# Nanobody variants against the arsenite efflux transporter metallochaperone ArsD

Target, *Domibacillus* ArsD: MTTIHIFDPAMCCSGTCGPRVDPELARVAASVHMWQEKGAHIKRFNLADHSEAFLENETVHTLMQEKGPGILPIIFLNGEVVKERMYPTDAEFAEWLGAEAGSLQK

Starting nanobody, numbered sequentially along the chain: QVQLVQSGGGLVQAGGSLRLSCAASVRDALLLKMGWYRQAPGKQRELVADISSSGTTNYADSGKGRFTISRDNAKNTVYLQMNRLKPEDTAVYYCHALYWSGGMEDAWGQGTQVTVSS

Structure prediction before any mutation:
């Protein structure tokens, strides 16, 4: 079973930190939603809302201490870091989740 | 670093309202969450409400339906609107902030007394 975990930066939803909609964030949200509707195991953790998850994951905690919160997002595929600072492309989502074709067809 | 300065509080009759304010002065830090805790004499400090930088609110049962937390993003200030106050709301209220500055850190305000007379 393929599992994707995404550790998101602390994003401001109130308009203080980001007055414009970021198209990349919209694309990622849409892709995650689409794959989740197909049964994919994708979880997202936001630094502002889920700070405990960032502390409990030793890899995430260490990366943030060494490189600062600008290292976010951090993308895990089956427990291994596969990307830092960047979200998966639509092709990467398809490759990771489609390559595990049996997991989504059930 | 984060420093917190509180204002508001005081004496009010039961059924009345108060608004608490807490302004954050932020330097070399990423502010994640702000809120209020309260401590009555002889009791442990307890959460009242908090709000994350993403806007997610969380309320303790003791104030649900009566208290509202909000944030003024331009001023890095959070407010606690307390309505229909009861004598059991009497306590010192402390502003709290969670922030990242090379690690996860906490900051606390100086405290403000809220006294609700019957």
């Amino acid at each position: 079973m393929t599992t994707i975990h995404i550790f998101d930066p602390a994003m401001c939803c109130s308009g203080t930190c980001g007055p414009r909609v970021d198209p990349e964030l919209a694309r990622v949200a849409a892709s995650v939603h689409m794959w989740q509707e197909k049964g994919a195991h994708i979880k997202r953790f936001n630094l502002a809302d889920h700070s405990e998850a960032f502390l409990e994951n030793e890899t995430v905690h260490t990366l943030m201490q060494e490189k600062g919160p600008g290292i976010l997002p951090i993308i895990f595929l089956n427990g291994e870091v596969v990307k830092e600072r960047m979200y998966p492309t639509d092709a990467e989502f398809a490759e990771w989740l489609g390559a595990e074709a049996g997991s989504l067809q059930k | 670093q984060v420093q917190l300065v509180q204002s508001g509080g005081g004496l009010v009759q039961a059924g009345g309202s108060l608004r608490l304010s807490c302004a954050a002065s932020v330097r070399d830090a990423l502010l994640l969450k702000m809120g209020w805790y309260r401590q009555a004499p002889g009791k442990q400090r307890e959460l009242v409400a908090d709000i994350s930088s993403s806007g997610t609110t969380n309320y303790a049962d003791s104030g649900k339906g009566r208290f509202t937390i909000s944030r003024d993003n331009a001023k890095n200030t959070v407010y606690l609107q307390m309505n229909r106050l009861k004598p059991e709301d009497t306590a010192v209220y402390y502003c709290h902030a969670l922030y990242w500055s090379g690690g996860m850190e906490d900051a606390w305000g100086q405290g403000t007394q809220v006294t609700v007379s019957s």

All structures and effects on binding described here are computed estimates, not measurements.

## Met104Leu + Glu105Thr

The starting nanobody is the first parent, the design to be mutated. In its CDR3, Met104 packs against the target's helical residues Ser51 and Leu55, while Glu105 makes no lasting contact. Relative to the parent, this pair of mutations is predicted to make a much poorer binder. The variant has no reliable placement on the target. Branched leucine may fit less well than flexible methionine, although Thr105 could also be responsible.

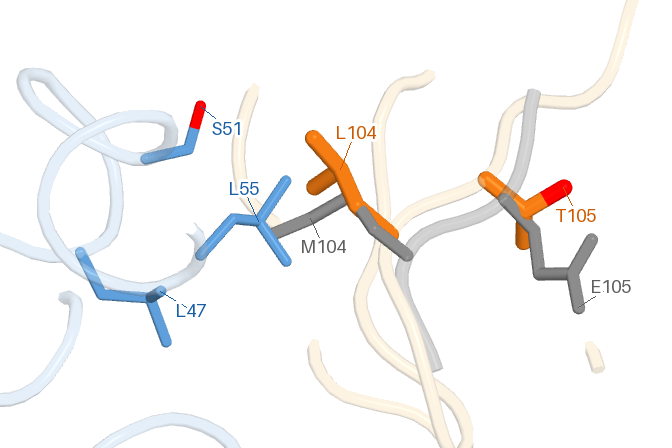
Met104Leu + Glu105Thr near target Leu47, Ser51 and Leu55, with old side chains in gray, new ones in orange and target residues in blue. The close-ups each come from a single predicted structure, whose polar contacts are dashed; some don't hold up in repeat predictions, and the text doesn't count them.

## Lys33Glu + Ser53Glu

Lys33 in CDR1 grazes target Ala48, as does Ser53 in CDR2, which also brushes the target from Ala10 to Cys13. Predicted binding is far worse than the parent's, and no dependable complex emerges. Both mutations introduce negative charge near target Asp49, so repulsion is plausible.

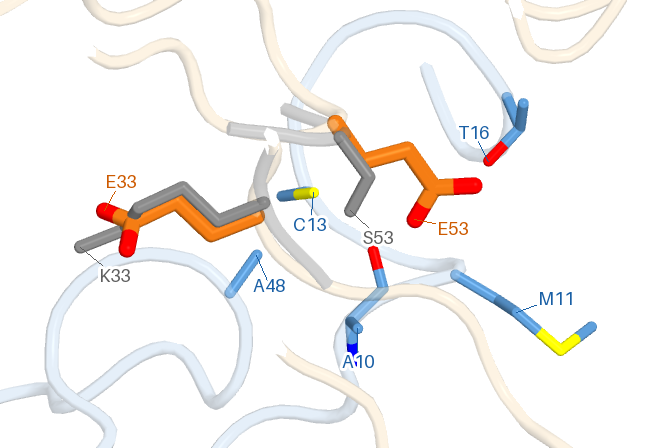
Lys33Glu + Ser53Glu with target Ala10, Met11, Cys13, Thr16 and Ala48.

## Leu30Ser + Ser54Thr

Leu30 in CDR1 rests on target Pro69, and Ser54 in CDR2 hydrogen-bonds to target Asp49. Following these mutations, modelled binding is severely impaired and the binding mode is uncertain. Serine offers little nonpolar surface to a proline ring, and threonine's branch could misalign its hydroxyl.

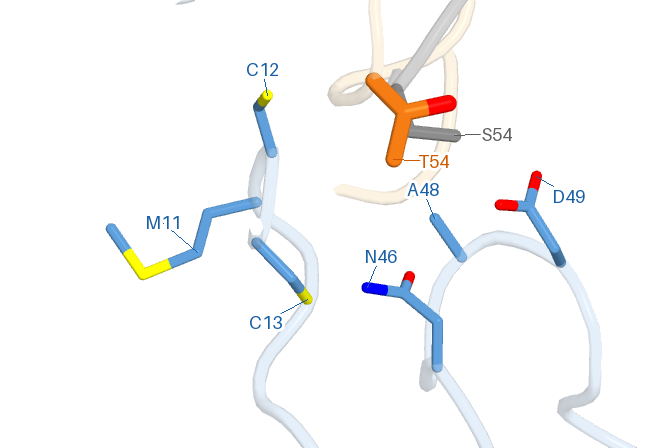
Ser54Thr with target Met11, Cys12, Cys13, Asn46, Ala48 and Asp49.

## Ser53Leu + Thr56Asn

In CDR2, Ser53 lightly touches target Ala48 and the Ala10 loop, while Thr56 hydrogen-bonds to target Asp49. The variant gives a predicted loss of affinity and is not kept.

Leu53 packs against target Ala48 and forms a backbone-to-backbone hydrogen bond with it, and Asn56 retains the bond to Asp49. However, the nanobody shifts. Its Leu32 gains packing on target Ser51, and its Lys33 a salt bridge to target Glu52. Meanwhile Leu30, Ser52 and Met104 lose their packing on target Pro69, Ala48 and Ser51, respectively. These losses presumably outweigh the gains.

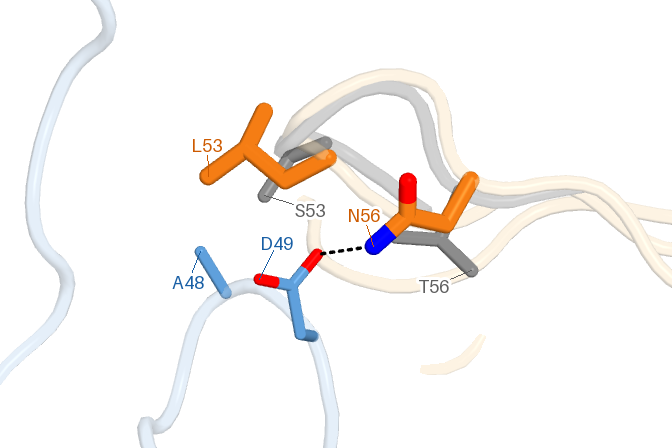
Ser53Leu + Thr56Asn with target Ala48 and Asp49, the parent overlaid on the variant's pose.

## Leu30Lys + Trp100Phe

Leu30 shares target Pro69 with Trp100 of CDR3, which also lies against the target's helical His61, Met64 and Gln65. Next to the parent, this variant is predicted to bind far worse, and its contacts cannot be assigned. Phenylalanine probably covers less of the patch than tryptophan, while lysine brings charge to a nonpolar contact.

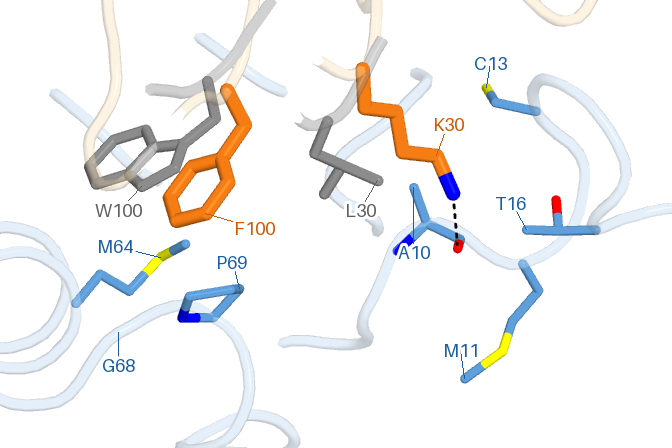
Leu30Lys + Trp100Phe with target residues including Ala10, Met64, Gly68 and Pro69.

## Leu30Pro + Ser52Asn

Leu30 contacts target Pro69, while Ser52 in CDR2 both packs against target Ala48 and hydrogen-bonds to Asp49. These mutations are expected to make the parent a much poorer binder. The model finds no settled orientation. Proline may distort CDR1, and asparagine, although able to donate hydrogen bonds, may be too large for serine's place.

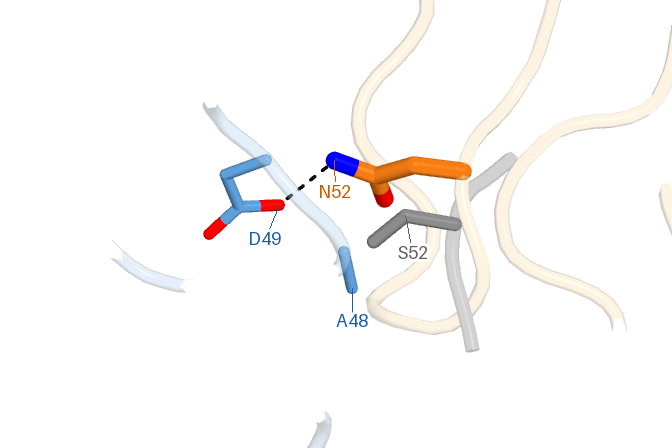
Ser52Asn with target Ala48 and Asp49.

## Ser52Trp + Met104Ile

Ser52 sits against target Ala48 and Asp49, and Met104 against target Ser51 and Leu55. The prediction is much worse than for the parent, with no trustworthy docking. Tryptophan removes the hydroxyl and probably crowds the target loop, while isoleucine lacks methionine's reach.

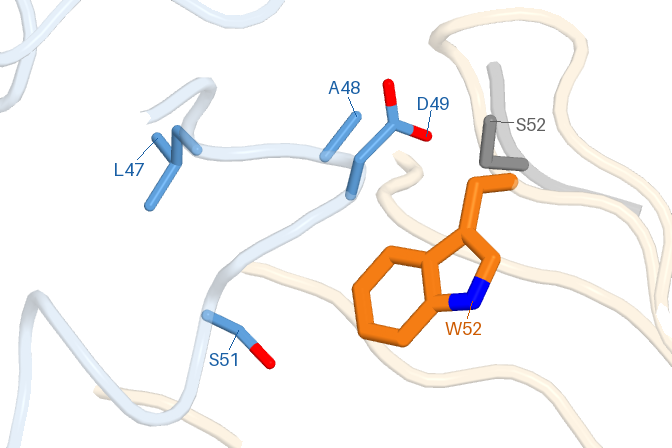
Ser52Trp with target Leu47, Ala48, Asp49 and Ser51, the variant overlaid on the parent's pose.

## Leu32Ile + Ser52Asn

Leu32 in CDR1 packs against the target's loop residues Leu47 and Ala48, and Ser52 meets the same loop at Ala48 and Asp49. After mutation, computed binding is greatly weakened and the interface is undefined. Asn52 recurs in a large loss, which casts suspicion on it, but isoleucine's different branching could also spoil the fit.

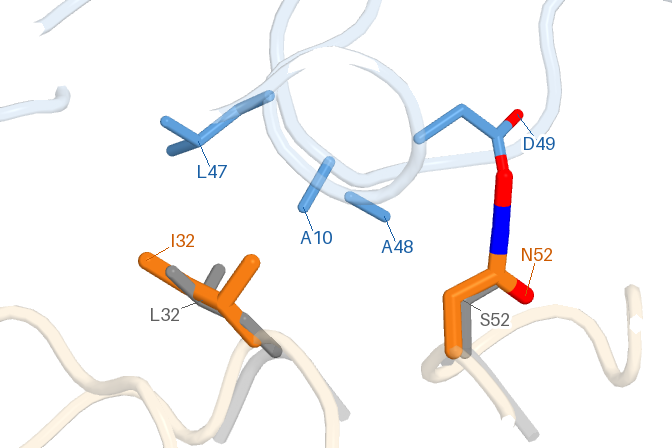
Leu32Ile + Ser52Asn with target Ala10, Leu47, Ala48 and Asp49.

## Leu32Tyr + Trp100Phe

Leu32 covers target Leu47 and Ala48, while Trp100 spans target His61, Met64, Gln65 and Pro69. The result is a large drop in predicted affinity, without a credible pose. Tyrosine may be too bulky and phenylalanine too small, so simply supplying aromatic rings seems insufficient.

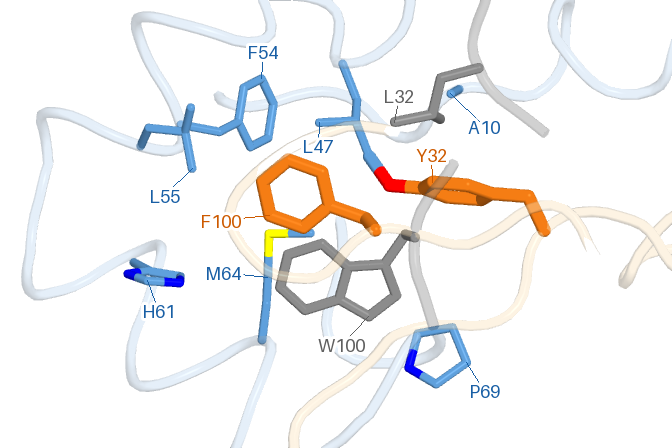
Leu32Tyr + Trp100Phe with target residues including Leu47, His61, Met64 and Pro69.

## Ser52Gly + Ser53Met

Ser52 bonds to target Asp49 and packs on Ala48, whereas Ser53 only skims Ala48 and the Ala10 loop. Beside the parent, the variant is expected to bind far less well, and its position is unresolved. Glycine removes the bonding side chain and may loosen CDR2, which methionine evidently does not offset.

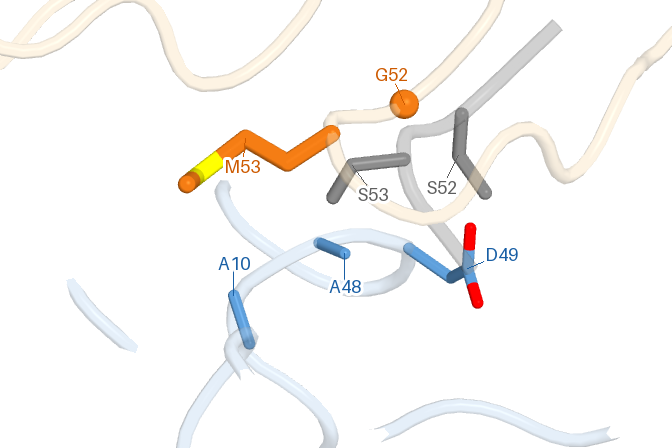
Ser52Gly + Ser53Met with target Ala10, Ala48 and Asp49.

## Ser53Tyr + Ser54Val

Ser53 lies loosely between the target's Ala10 and Ala48 loops, and Ser54 hydrogen-bonds to target Asp49. Relative to the parent, the pair yields a much poorer predicted binder, with no clear binding mode. Valine's side chain cannot bond to aspartate, and tyrosine may be hard to accommodate.

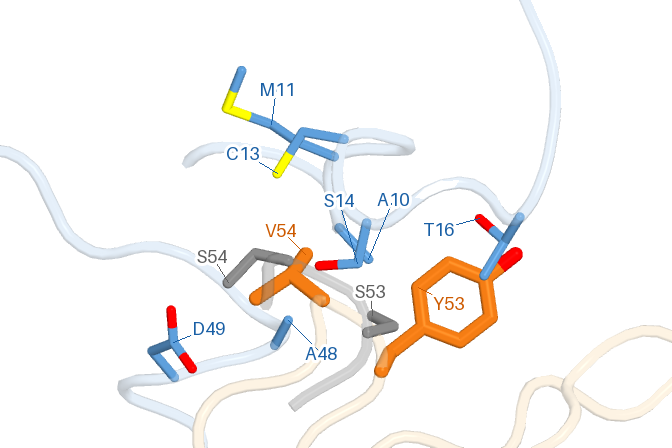
Ser53Tyr + Ser54Val with target residues including Ala10, Met11, Ala48 and Asp49.

## Leu30Ser + Ser53Ile

Leu30 leans on target Pro69, while Ser53 makes only glancing contacts with the two target loops. The computed outcome falls far below the parent's, and the complex is poorly defined. This second loss with Ser30 is consistent with a need for nonpolar packing there, although Ile53 may contribute.

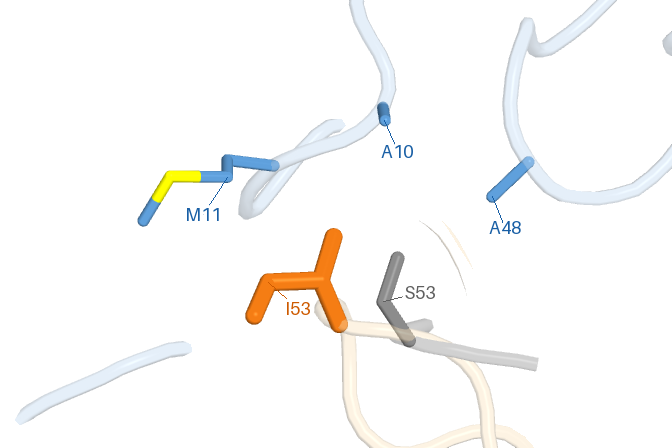
Ser53Ile with target Ala10, Met11 and Ala48.

## Ser52Trp + Thr56Lys

Ser52 and Thr56 each hydrogen-bond to target Asp49, and Ser52 also contacts Ala48. With both replaced, predicted binding is badly impaired and no orientation is convincing. Lysine could in principle pair with aspartate, but any such benefit probably cannot make up for two lost hydroxyls and tryptophan's bulk.

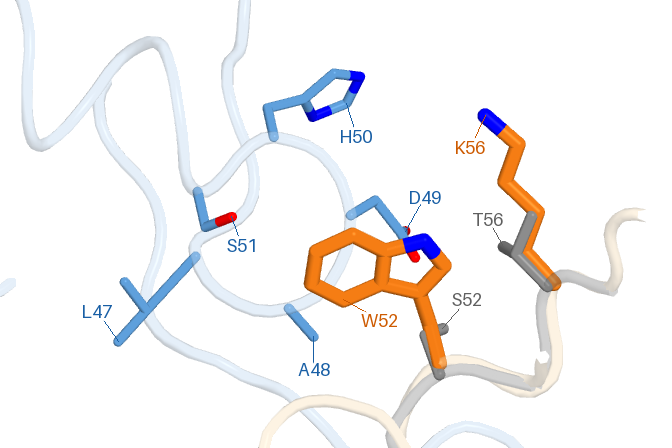
Ser52Trp + Thr56Lys with target Leu47 through Ser51, the variant overlaid on the parent's pose.

## Lys33Asp + Ser53Asn

Lys33 and Ser53 both brush target Ala48, and Ser53 also approaches the Ala10 loop. The variant shows a large loss of modelled affinity and cannot be placed reliably. As with Lys33Glu, an acidic side chain near target Asp49 is a likely liability, and the effect of Asn53 cannot be separated from it.

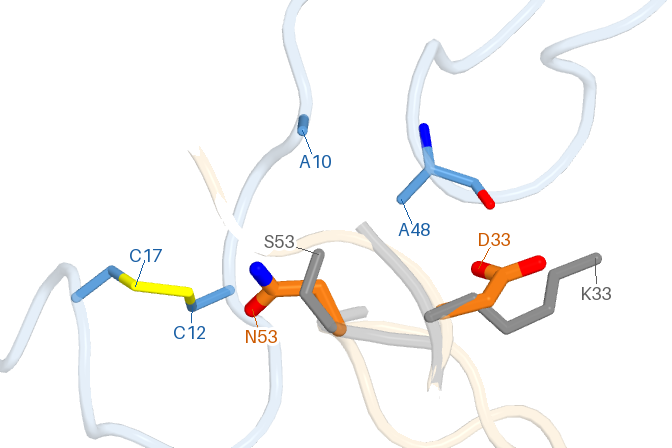
Lys33Asp + Ser53Asn with target Ala10, Cys12, Cys17 and Ala48, the variant overlaid on the parent's pose.

## Lys33Arg + Glu105Leu

Lys33 makes marginal contact with target Ala48, and Glu105 has no steady partner on the target. Next to the parent, this variant is predicted to bind better, and it becomes the new parent.

Arg33 hydrogen-bonds to the backbone of target Ala48, while Leu105 still makes no persistent contact. Arginine keeps the positive charge and offers more hydrogen-bond donors than lysine, which could explain the gain. An indirect benefit from replacing Glu105 remains possible.

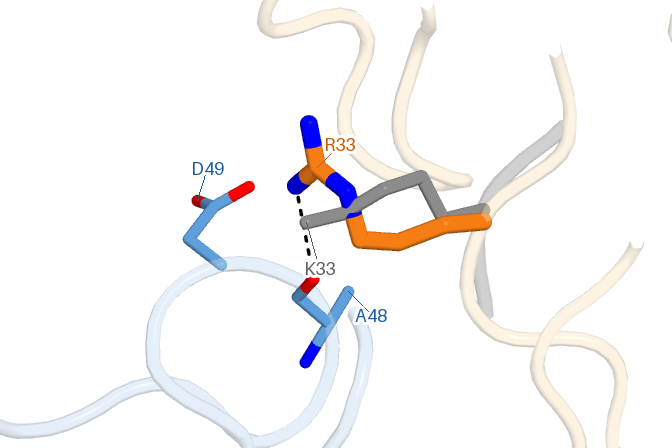
Lys33Arg with target Ala48 and Asp49.

## Leu32Trp + Arg33Asp

Leu32 packs against target Leu47 and Ala48, and Arg33 bonds to the Ala48 backbone. Relative to the new parent, these mutations are predicted to produce a much poorer binder, with no dependable pose. Aspartate cannot replace arginine as a donor and may repel target Asp49, while tryptophan may overfill leucine's site.

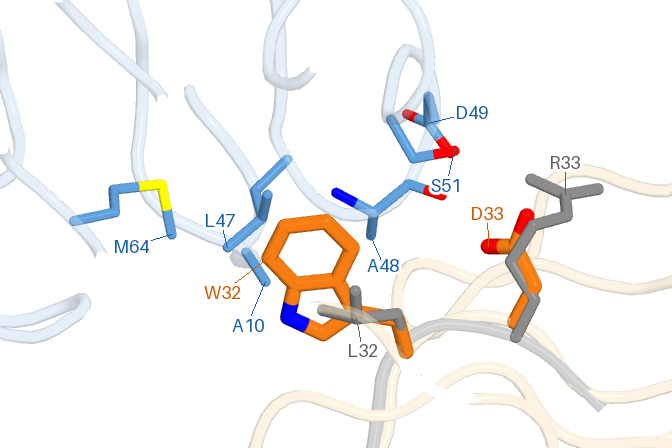
Leu32Trp + Arg33Asp with target residues including Leu47, Ala48 and Asp49, the variant overlaid on the parent's pose.

## Leu32Ile + Arg33Leu

The same two residues, Leu32 and Arg33, hold target Leu47 and Ala48 through packing and a hydrogen bond. Predicted binding is far worse than the parent's, and the interface is unresolved. No acid is introduced here, so losing arginine's bond and charge may be costly in itself, although Ile32 has also appeared in an earlier loss.

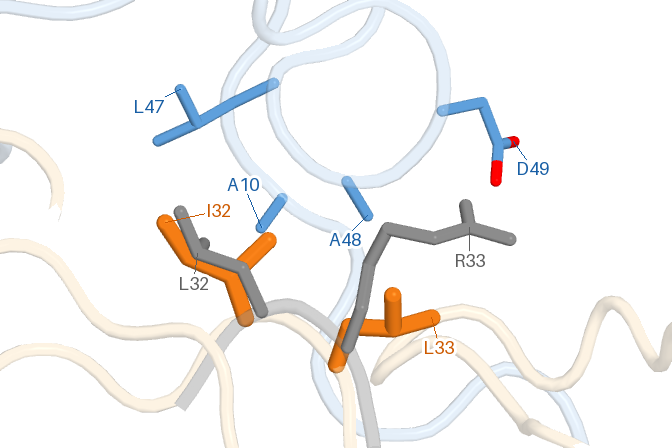
Leu32Ile + Arg33Leu with target Ala10, Leu47, Ala48 and Asp49.

## Ser53Asn + Ser54His

In the current parent, Ser53 grazes target Ala10 and Ala48, and Ser54 hydrogen-bonds to target Asp49. Following these mutations, the complex shows improved predicted binding, and the variant becomes the parent.

Asn53 packs against target Ala10 and hydrogen-bonds to its backbone. His54 preserves the bond to target Asp49 while packing against Met11 and Cys12, and the nanobody's Arg33 gains packing on target Ala48. The pair probably helps by engaging another target loop without giving up the aspartate, though neither mutation is tested alone. The earlier loss with Asn53 may therefore reflect its partner, Asp33.

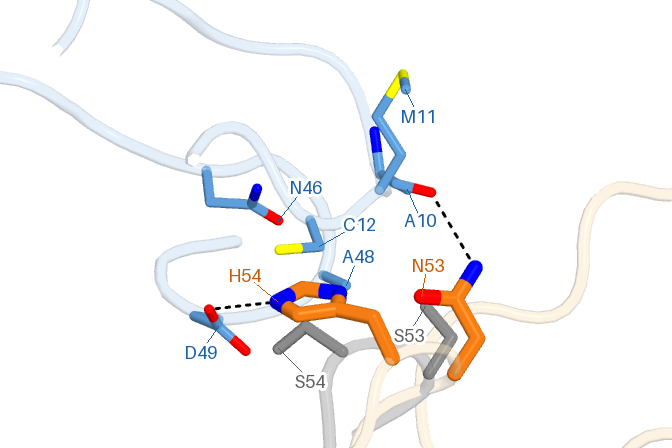
Ser53Asn + Ser54His with target Ala10, Met11, Cys12, Asn46, Ala48 and Asp49.

## Leu30Gln + Ser52Ala

Leu30 packs against target Pro69, while Ser52 contacts target Ala48 and hydrogen-bonds to Asp49. The variant gives a large predicted affinity loss and is not kept. Gln30 only skims target Ala10 and Pro69, and Ala52 only skims Ala48 and Asp49. Losing both nonpolar packing and a hydroxyl bond probably accounts for the decline.

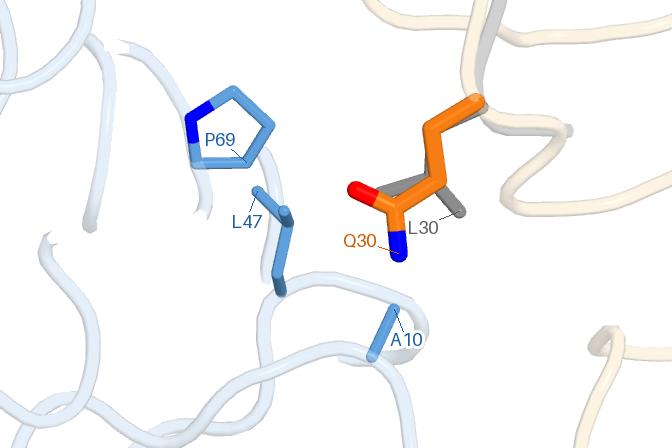
Leu30Gln with target Ala10, Leu47 and Pro69.

## Final design and what ArsD favors

The best design carries Lys33Arg + Ser53Asn + Ser54His + Glu105Leu and is predicted to bind far better than the starting nanobody, with a confidently modelled interface.

Final sequence: QVQLVQSGGGLVQAGGSLRLSCAASVRDALLLRMGWYRQAPGKQRELVADISNHGTTNYADSGKGRFTISRDNAKNTVYLQMNRLKPEDTAVYYCHALYWSGGMLDAWGQGTQVTVSS

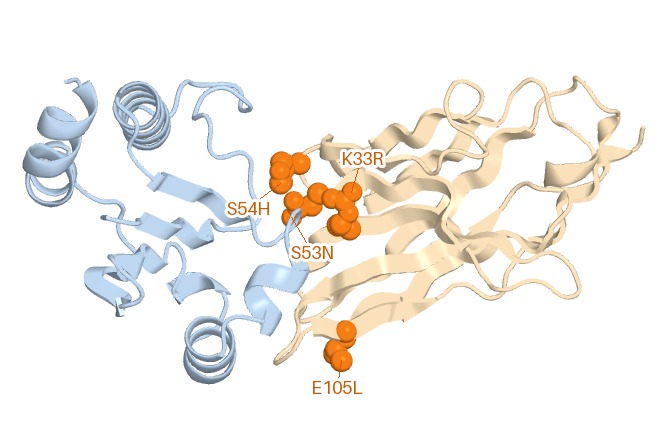
The final complex, with the target in pale blue, the nanobody in pale orange and side chains that differ from the start as orange spheres.

The predictions favor surrounding target Asp49 with hydrogen-bond donors and positive charge. In the final nanobody, Ser52, His54 and Thr56 hydrogen-bond to it, while Arg33 forms a salt bridge with it and bonds to the target's Ala48 backbone. Position 52 appears to need a small hydroxyl side chain. Positions 53 and 54 accept larger polar residues, with asparagine and histidine together reaching target Ala10, Met11 and Cys12.

Around these bonds, the predictions favor retaining the original nonpolar side chains: Leu30 on target Pro69, Leu32 on Leu47 and Ala48, Trp100 on His61, Met64, Gln65 and Pro69, and Met104 on Ser51 and Leu55.

They disfavor acidic residues at nanobody position 33, polar residues or proline at 30, aromatics at 32, large nonpolar residues at 53 and β-branched residues at 54. Even conservative replacements of Leu32, Trp100 and Met104 accompany large predicted losses. Because every variant carries a pair of mutations, these preferences for individual positions remain inferences.